Student: How does an antibody grip a largely helical surface where exposed leucines and isoleucines lie among polar and charged side chains? The target is an anti-sigma factor antagonist from Oleidesulfovibrio.

Target: MTVWQSSISDNGALILEGEIDYSVAAQVRTALHRHIESSGGAVVLDMEKVSYIDSTGLALLIELRRKLQEQSREIRISAASVRVRQLFELTQIAPIFGLRKDRAD

Starting Fv: VH: QVHLQQSGAELLRPGTSVKMSCKASGYTFESYFMGWTKQRPGHGLEWIGDIRLDYDYINYNEKFKGKATLTADKSSSTAYMQFSSLTSEDSAIYYCARFGFSLLAENQRDYWGQGTSVTVSS VL: DIILTQDELSNPVTSGESVSISCRSSKSLQISELVTLLNWFLQRPGQSPQLLIYLASNRASGVSDRFSGSGSGTDFTLEISRVKAEDVGVYYCQQADIFRRTFGGGTKLEIK

Predicted starting complex, target first:
Amino acid sequence: MTVWQSSISDNGALILEGEIDYSVAAQVRTALHRHIESSGGAVVLDMEKVSYIDSTGLALLIELRRKLQEQSREIRISAASVRVRQLFELTQIAPIFGLRKDRAD
Amino acid sequence: QVHLQQSGAELLRPGTSVKMSCKASGYTFESYFMGWTKQRPGHGLEWIGDIRLDYDYINYNEKFKGKATLTADKSSSTAYMQFSSLTSEDSAIYYCARFGFSLLAENQRDYWGQGTSVTVSS
Amino acid sequence: DIILTQDELSNPVTSGESVSISCRSSKSLQISELVTLLNWFLQRPGQSPQLLIYLASNRASGVSDRFSGSGSGTDFTLEISRVKAEDVGVYYCQQADIFRRTFGGGTKLEIK
Repeated sequence: MTVWQSSISDNGALILEGEIDYSVAAQVRTALHRHIESSGGAVVLDMEKVSYIDSTGLALLIELRRKLQEQSREIRISAASVRVRQLFELTQIAPIFGLRKDRAD
Repeated sequence: QVHLQQSGAELLRPGTSVKMSCKASGYTFESYFMGWTKQRPGHGLEWIGDIRLDYDYINYNEKFKGKATLTADKSSSTAYMQFSSLTSEDSAIYYCARFGFSLLAENQRDYWGQGTSVTVSS
Repeated sequence: DIILTQDELSNPVTSGESVSISCRSSKSLQISELVTLLNWFLQRPGQSPQLLIYLASNRASGVSDRFSGSGSGTDFTLEISRVKAEDVGVYYCQQADIFRRTFGGGTKLEIK
């Protein structure tokens, strides 16, 4: 059973699924870099099915954003689970990925 | 001005419990972490756990799970920590602290209460 | 879990000179090229702790530029230049992860 996986959506978004933590950080980093090398323009991540992410996973996204900025490319997160969205807000990185605050009452 | 006022010193018997408070002022209480730290003489600082109300976030050091209970009341801007089954090892100064957390290396400052001394008599 | 080890300073420090305080982690606190999860705190005698350095090298608001943090991976240093009487106290390093905030054992600074 895999802990995490990635795929490409019909719209070209990179879909991440499962648990993203220190133990898979190198694999995730490789997948992210492979995607940006094989694509152009803005990068869109779909994280709706990410069930867990730690500080290492969050920091990998910050690194990716910086690398894309060097190429004059943008990155955003199109969807995230409630838990992942909360972690992005708790660590104050949600705005730089275009992630809107949870609107649930 | 941000201020954290902790409850007064406690003298308690083994096997009992204690609930100490940390009243916050000068900021939006629910929008920041409130952390709790233990300091025994000769043992340095020991993280207990953190609470943040706007996200219903509570996280404990594994060592203190089942021992410490963190709660907070938005209407009174007061955080609470309850310790159960007291022993002499629980004799310490306990601090509350408001902090922000950021992975982006921007303007960080913490604010600490004055500490609550707990003594568990034999 | 992570163990943070801080060595003792062998002797009191002369006022006006520089001192280095070390912190060593059992596992890397550098979680990416850009992010290292280590804080430094000072606790002066009779006072509450105070954040000095966050994310290994960033000074907290209001902290003197005499304090600087460096290091990555597992080995970290807090440098204090032109040491003053007000710098006396215990210095703690801390793992600065949102999920875990473990402190080191502390390093006492005394001035002769």

Tutor: It must cover the greasy patches without leaving buried polar groups unpaired. All structures and binding outcomes here are computed, not measured. H: and L: mark the antibody's heavy and light chains, each numbered sequentially; target residues have no prefix.

Student: In CDR-H3, H:L103 packs against L58, I62 and T91 and shares a backbone hydrogen bond with T91, while L:L37 grazes S55. Does H:L103→I/L:L37→Y leave binding intact?

Tutor: No, predicted binding is severely impaired, with no reliable pose. Either the earlier branching of isoleucine or the bulk of tyrosine could disturb the fit.

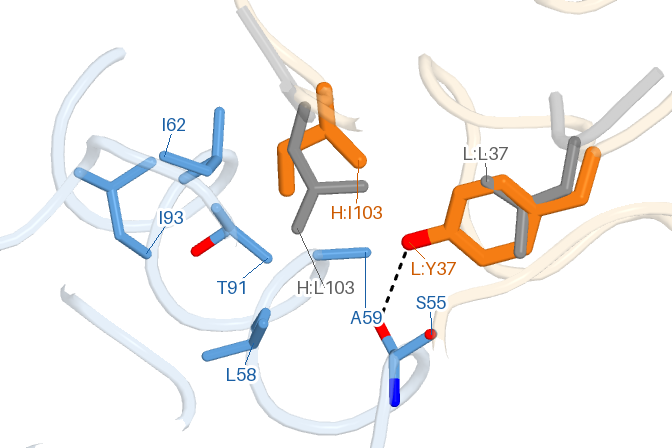
H:L103→I/L:L37→Y near S55, L58, I62 and T91, with old side chains gray, new ones orange and target residues blue. Dashes in these pictures mark polar contacts in a single prediction; the discussion ignores those that don't recur across predictions.

Student: H:F101 rests on T91, its backbone hydrogen-bonding to Q92, and L:V35 touches A59. Does H:F101→Q/L:V35→Y lose affinity?

Tutor: Yes, the predicted loss is large, and no convincing complex forms. Removing the ring or crowding A59 might be responsible.

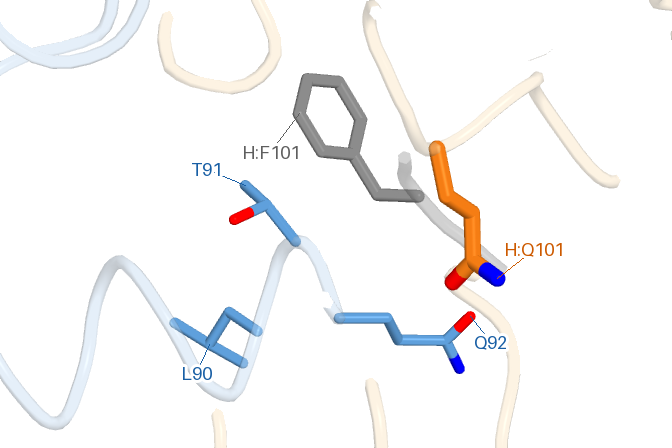
H:F101→Q beside L90, T91 and Q92.

Student: H:G100 has no steady target contact. Is H:G100→Q a better binder than the starting design?

Tutor: Yes, far better in the model, and it becomes the working design. Glutamine packs against Q92, although the H:S102 contact with Q92 and the H:L103 backbone bond disappear. It probably fills unused space, and replacing glycine may also steady the loop.

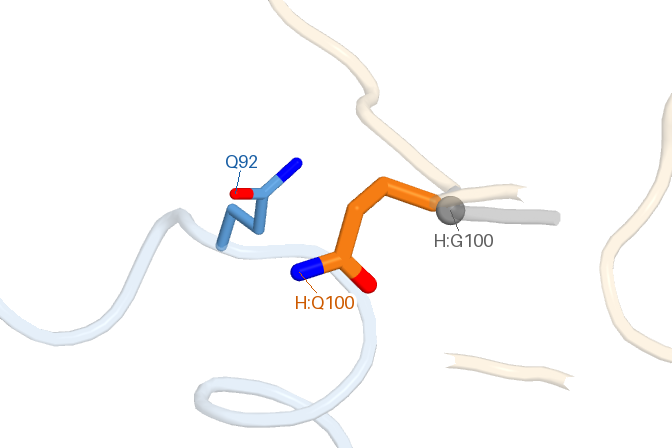
H:G100→Q beside Q92.

Student: H:L103 still covers L58, I62 and T91, and L:V35 touches A59. How does H:L103→Y/L:V35→Y stack up against the working design?

Tutor: Behind it in predicted binding. H:Y103 keeps L58 and I62 and hydrogen-bonds to S55, but leaves T91. L:Y35 moves onto I62, which H:L104 and L:L34 no longer reach. The rings seem to displace their neighbors.

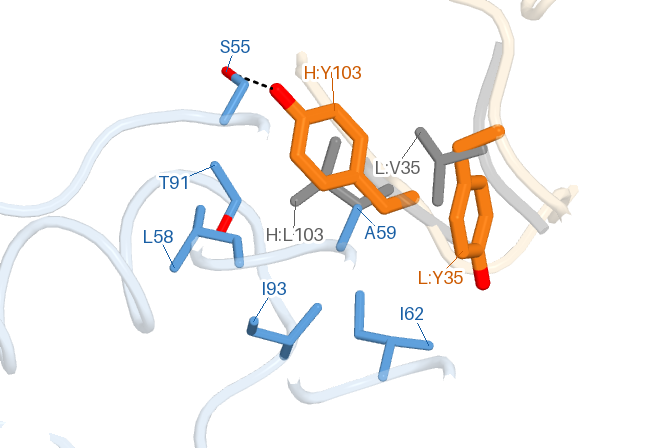
H:L103→Y/L:V35→Y around S55, L58, A59, I62 and T91.

Student: Describe how H:F101→S/L:V35→W binds, with the residues on T91 and A59 replaced.

Tutor: Much more weakly, the model predicts, without a dependable pose. Every aromatic at L:35 has accompanied a loss, suggesting limited room, but always alongside another substitution.

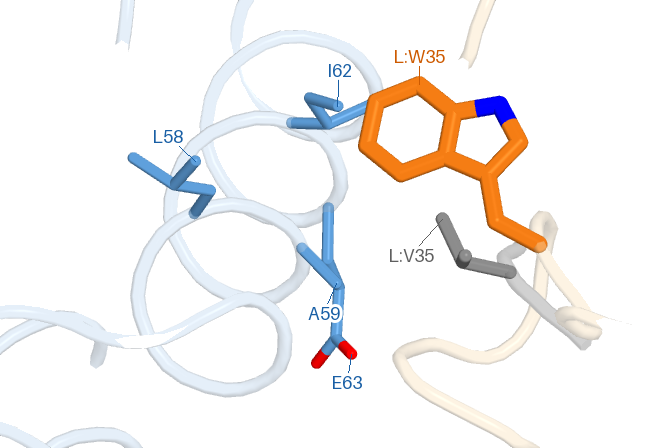
L:V35→W overlaid on the earlier design's pose, near L58, A59, I62 and E63.

Student: In CDR-L3, L:D97 hydrogen-bonds to S55. Does L:D97→L leave binding intact?

Tutor: No, computed binding falls sharply. Leucine only brushes S55 and T56. L:S32 gains contact with E63, but H:F101 loses its Q92 bond, L:L34 leaves I62 and L:I98 leaves L87. Leucine cannot accept a hydrogen bond from serine, and that link may position the wider interface.

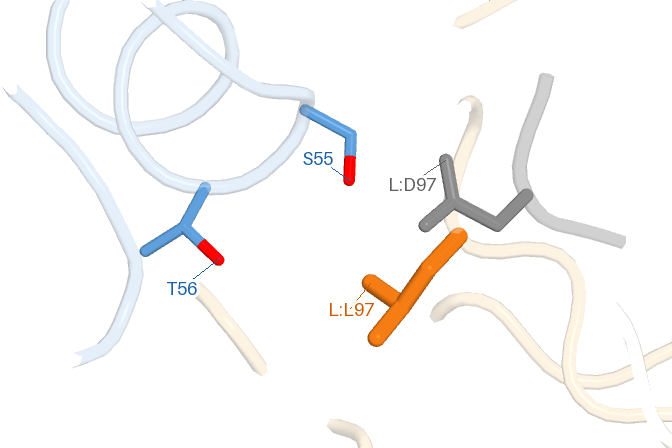
L:D97→L beside S55 and T56.

Student: H:Y55 lies against Q86, E89 and L90, hydrogen-bonding to E89, and L:L34 touches I62 and R66. Does H:Y55→P/L:L34→D lose affinity?

Tutor: No, it gains predicted affinity, and both substitutions carry forward. Proline keeps the packing without the hydrogen bond, while L:D34 leaves I62 and forms a salt bridge with R66. H:D54 now pairs with K101, and L:E33 with K67. Charge matching and a stiffer CDR-H2 are both plausible causes.

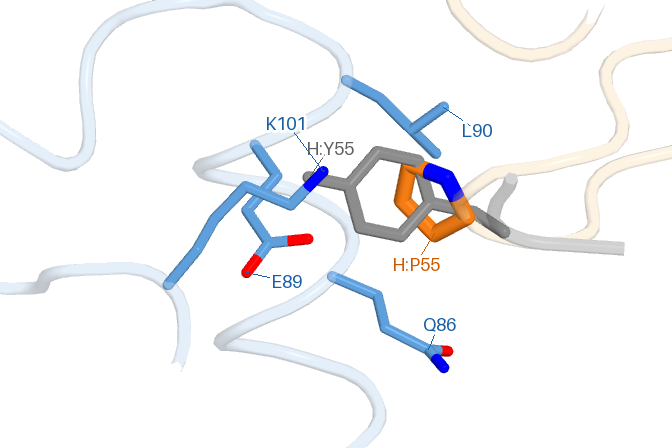
H:Y55→P beside Q86, E89, L90 and K101.

Student: H:L104 covers I62, I93 and I96. Is H:L104→I a better binder?

Tutor: No, they are predicted to be on par, so leucine stays. Isoleucine loses I93 but keeps I62 and I96, apparently enough hydrophobic cover.

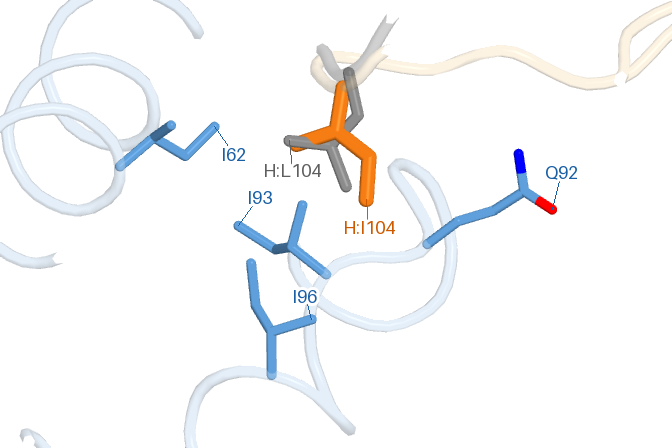
H:L104→I among I62, Q92, I93 and I96.

Student: L:I98 sits against L87 and L90. How does L:I98→Y stack up?

Tutor: Far behind in the prediction, with no trustworthy pose. A long ring tipped with a hydroxyl probably fits poorly against these leucines.

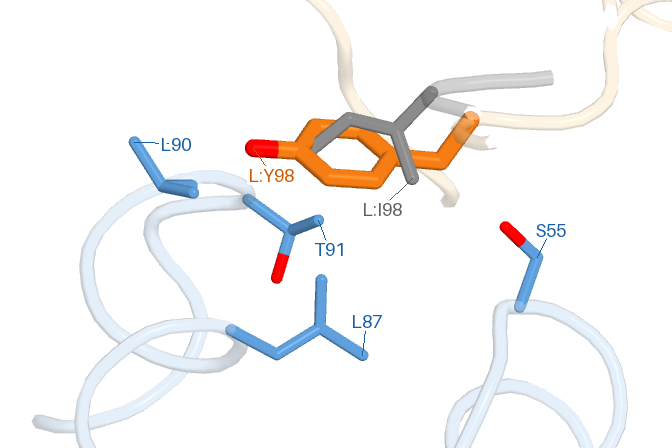
L:I98→Y near S55, L87, L90 and T91.

Student: L:E33 bridges to R66 and K67, and its backbone bonds to E63, against which it packs despite their like charges. Describe how L:E33→D binds.

Tutor: Much as the working design does in the model, so glutamate stays. Aspartate keeps the E63 contacts and pairs with R29 instead. With several basic partners nearby, either length seems to serve.

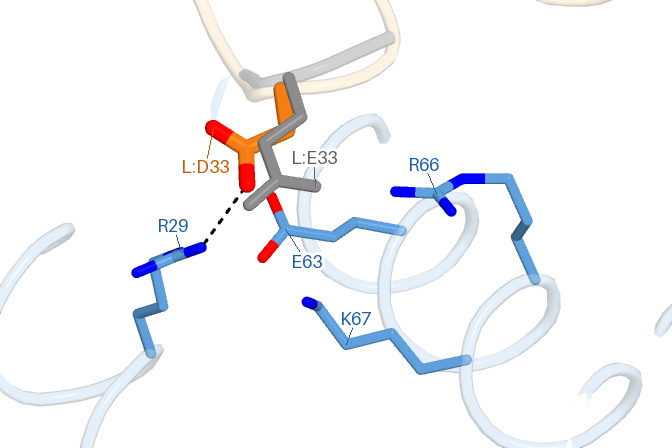
L:E33→D among R29, E63, R66 and K67.

Student: H:D54 has its salt bridge to K101. Does H:D54→N leave binding intact?

Tutor: Yes, predicted binding is essentially untouched, and aspartate is retained. Asparagine makes no lasting contact, so the bridge probably contributes little, as is common when charges are exposed to water.

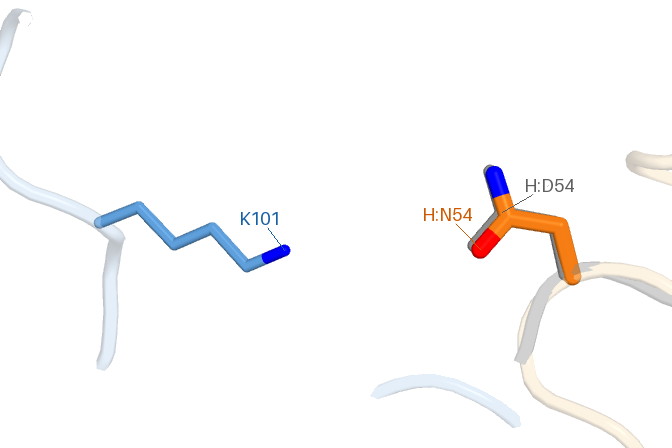
H:D54→N near K101.

Student: In CDR-L1, L:I31 touches S55, T56 and A59. Does L:I31→Y lose affinity?

Tutor: No, predicted affinity rises, and tyrosine joins the working design. It covers S55 and T56 but leaves A59. L:S32 now hydrogen-bonds to the A59 backbone and touches L60, while H:L103 reaches I93. The ring may help by reseating its neighbors.

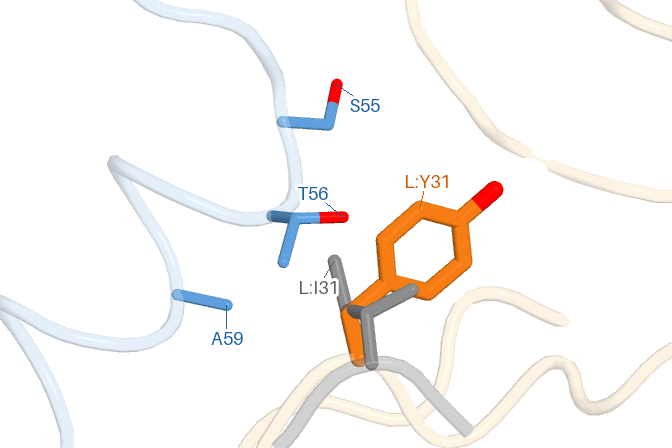
L:I31→Y beside S55, T56 and A59.

Student: L:D97 still bonds to S55. Is L:D97→R a better binder?

Tutor: No, it is modelled as far poorer and finds no clear pose. Arginine is long, positive and a hydrogen-bond donor, so it likely cannot replace a short acceptor.

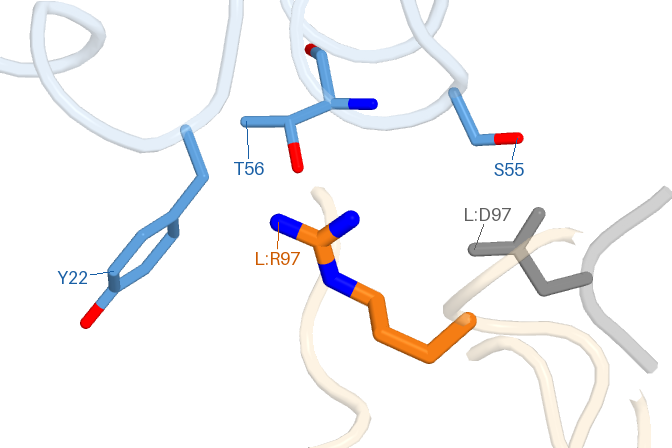
L:D97→R overlaid on the earlier design's pose, near Y22, S55 and T56.

Student: H:P55 packs against Q86, E89 and L90. How does H:P55→R stack up?

Tutor: Far behind in computed binding, with no settled pose, even though E89 offers an opposite charge. Both tyrosine and proline pack here, so an uncharged ring may suit the surface better than a flexible cation.

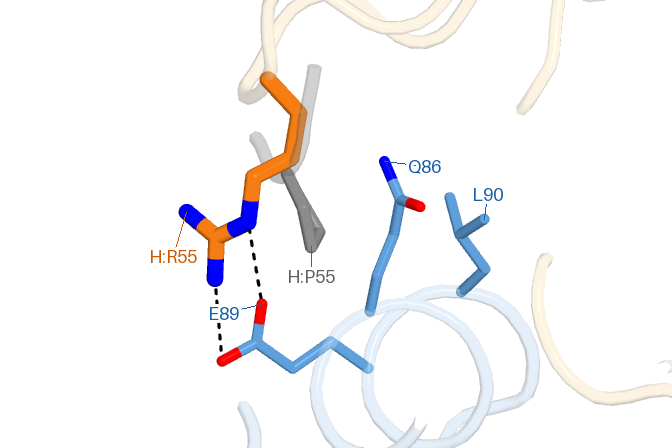
H:P55→R beside Q86, E89 and L90.

Student: With L:Y31 in place, H:L104 still covers I62, I93 and I96. Describe how H:L104→I binds now.

Tutor: About as well as the working design, by prediction, and leucine stays. Isoleucine keeps only I62, so the other two contacts may be dispensable.

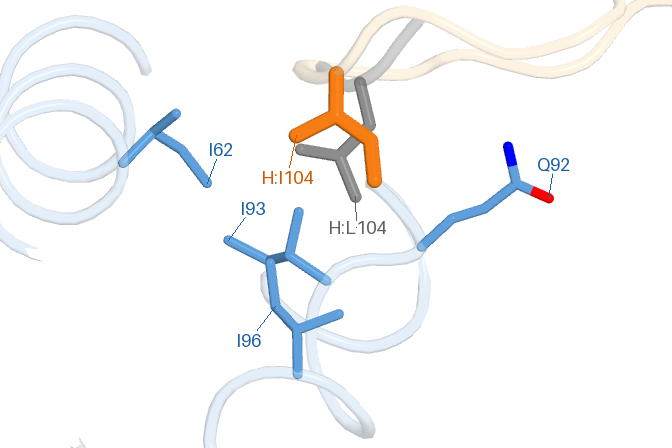
H:L104→I near I62, Q92, I93 and I96.

Student: H:Y57 rests on L90, and L:D97 bonds to S55. Does H:Y57→F/L:D97→Y leave binding intact?

Tutor: No, predicted binding is badly impaired, and no credible pose emerges. The other L:D97 substitutions make losing aspartate the likelier cause, but H:Y57→F is not tested alone.

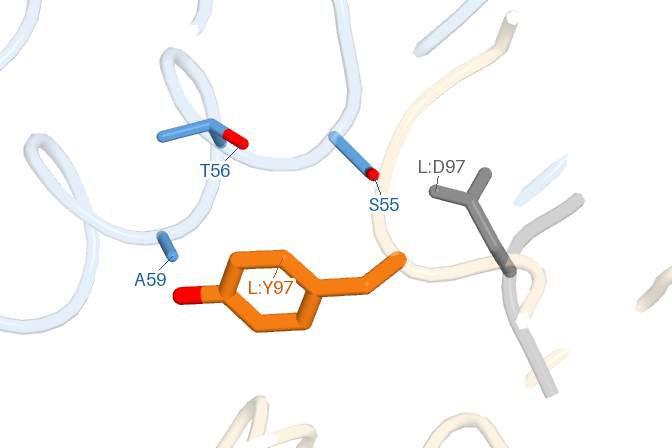
L:D97→Y near S55, T56 and A59.

Student: Which design is best overall?

Tutor: The one carrying H:G100→Q/H:Y55→P/L:L34→D/L:I31→Y. It has a confidently modelled interface and is predicted to bind far better than the start.

Final Fv: VH: QVHLQQSGAELLRPGTSVKMSCKASGYTFESYFMGWTKQRPGHGLEWIGDIRLDPDYINYNEKFKGKATLTADKSSSTAYMQFSSLTSEDSAIYYCARFQFSLLAENQRDYWGQGTSVTVSS VL: DIILTQDELSNPVTSGESVSISCRSSKSLQYSEDVTLLNWFLQRPGQSPQLLIYLASNRASGVSDRFSGSGSGTDFTLEISRVKAEDVGVYYCQQADIFRRTFGGGTKLEIK

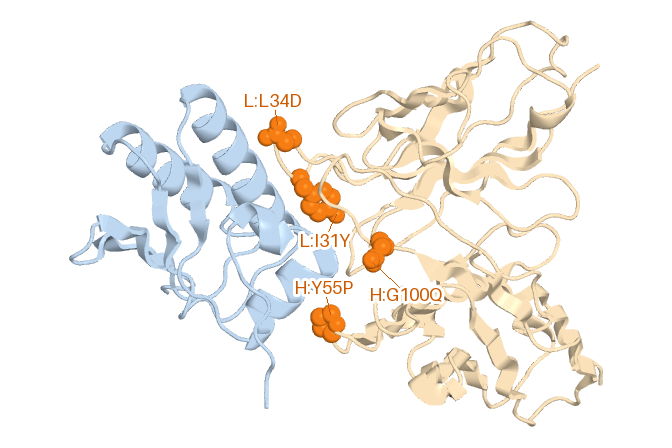
The final complex, with the target pale blue, the binder pale orange and side chains that differ from the start as orange spheres.

Student: What does this target want from a binder?

Tutor: The predictions favor aliphatic side chains on its hydrophobic patches: H:L103 over L58, I62, T91 and I93, leucine or isoleucine at H:104, and L:I98 against L87. H:F33, H:R52, H:P55 and H:Y57 surround L90. They also favor glutamine at H:100 against Q92, tyrosine at L:31 over S55 and T56, and aspartate at L:97 for S55. Acidic residues at L:33 and L:34 suit the basic patch around R66, though L:D34 shares its credit with H:P55, and the K101 bridge looks optional.

They argue against replacing L:D97, or placing tyrosine at L:98 or arginine at H:55. Aromatics at L:35, tyrosine at L:37 and changes to H:F101 or H:L103 also look risky, though that evidence comes only from paired substitutions.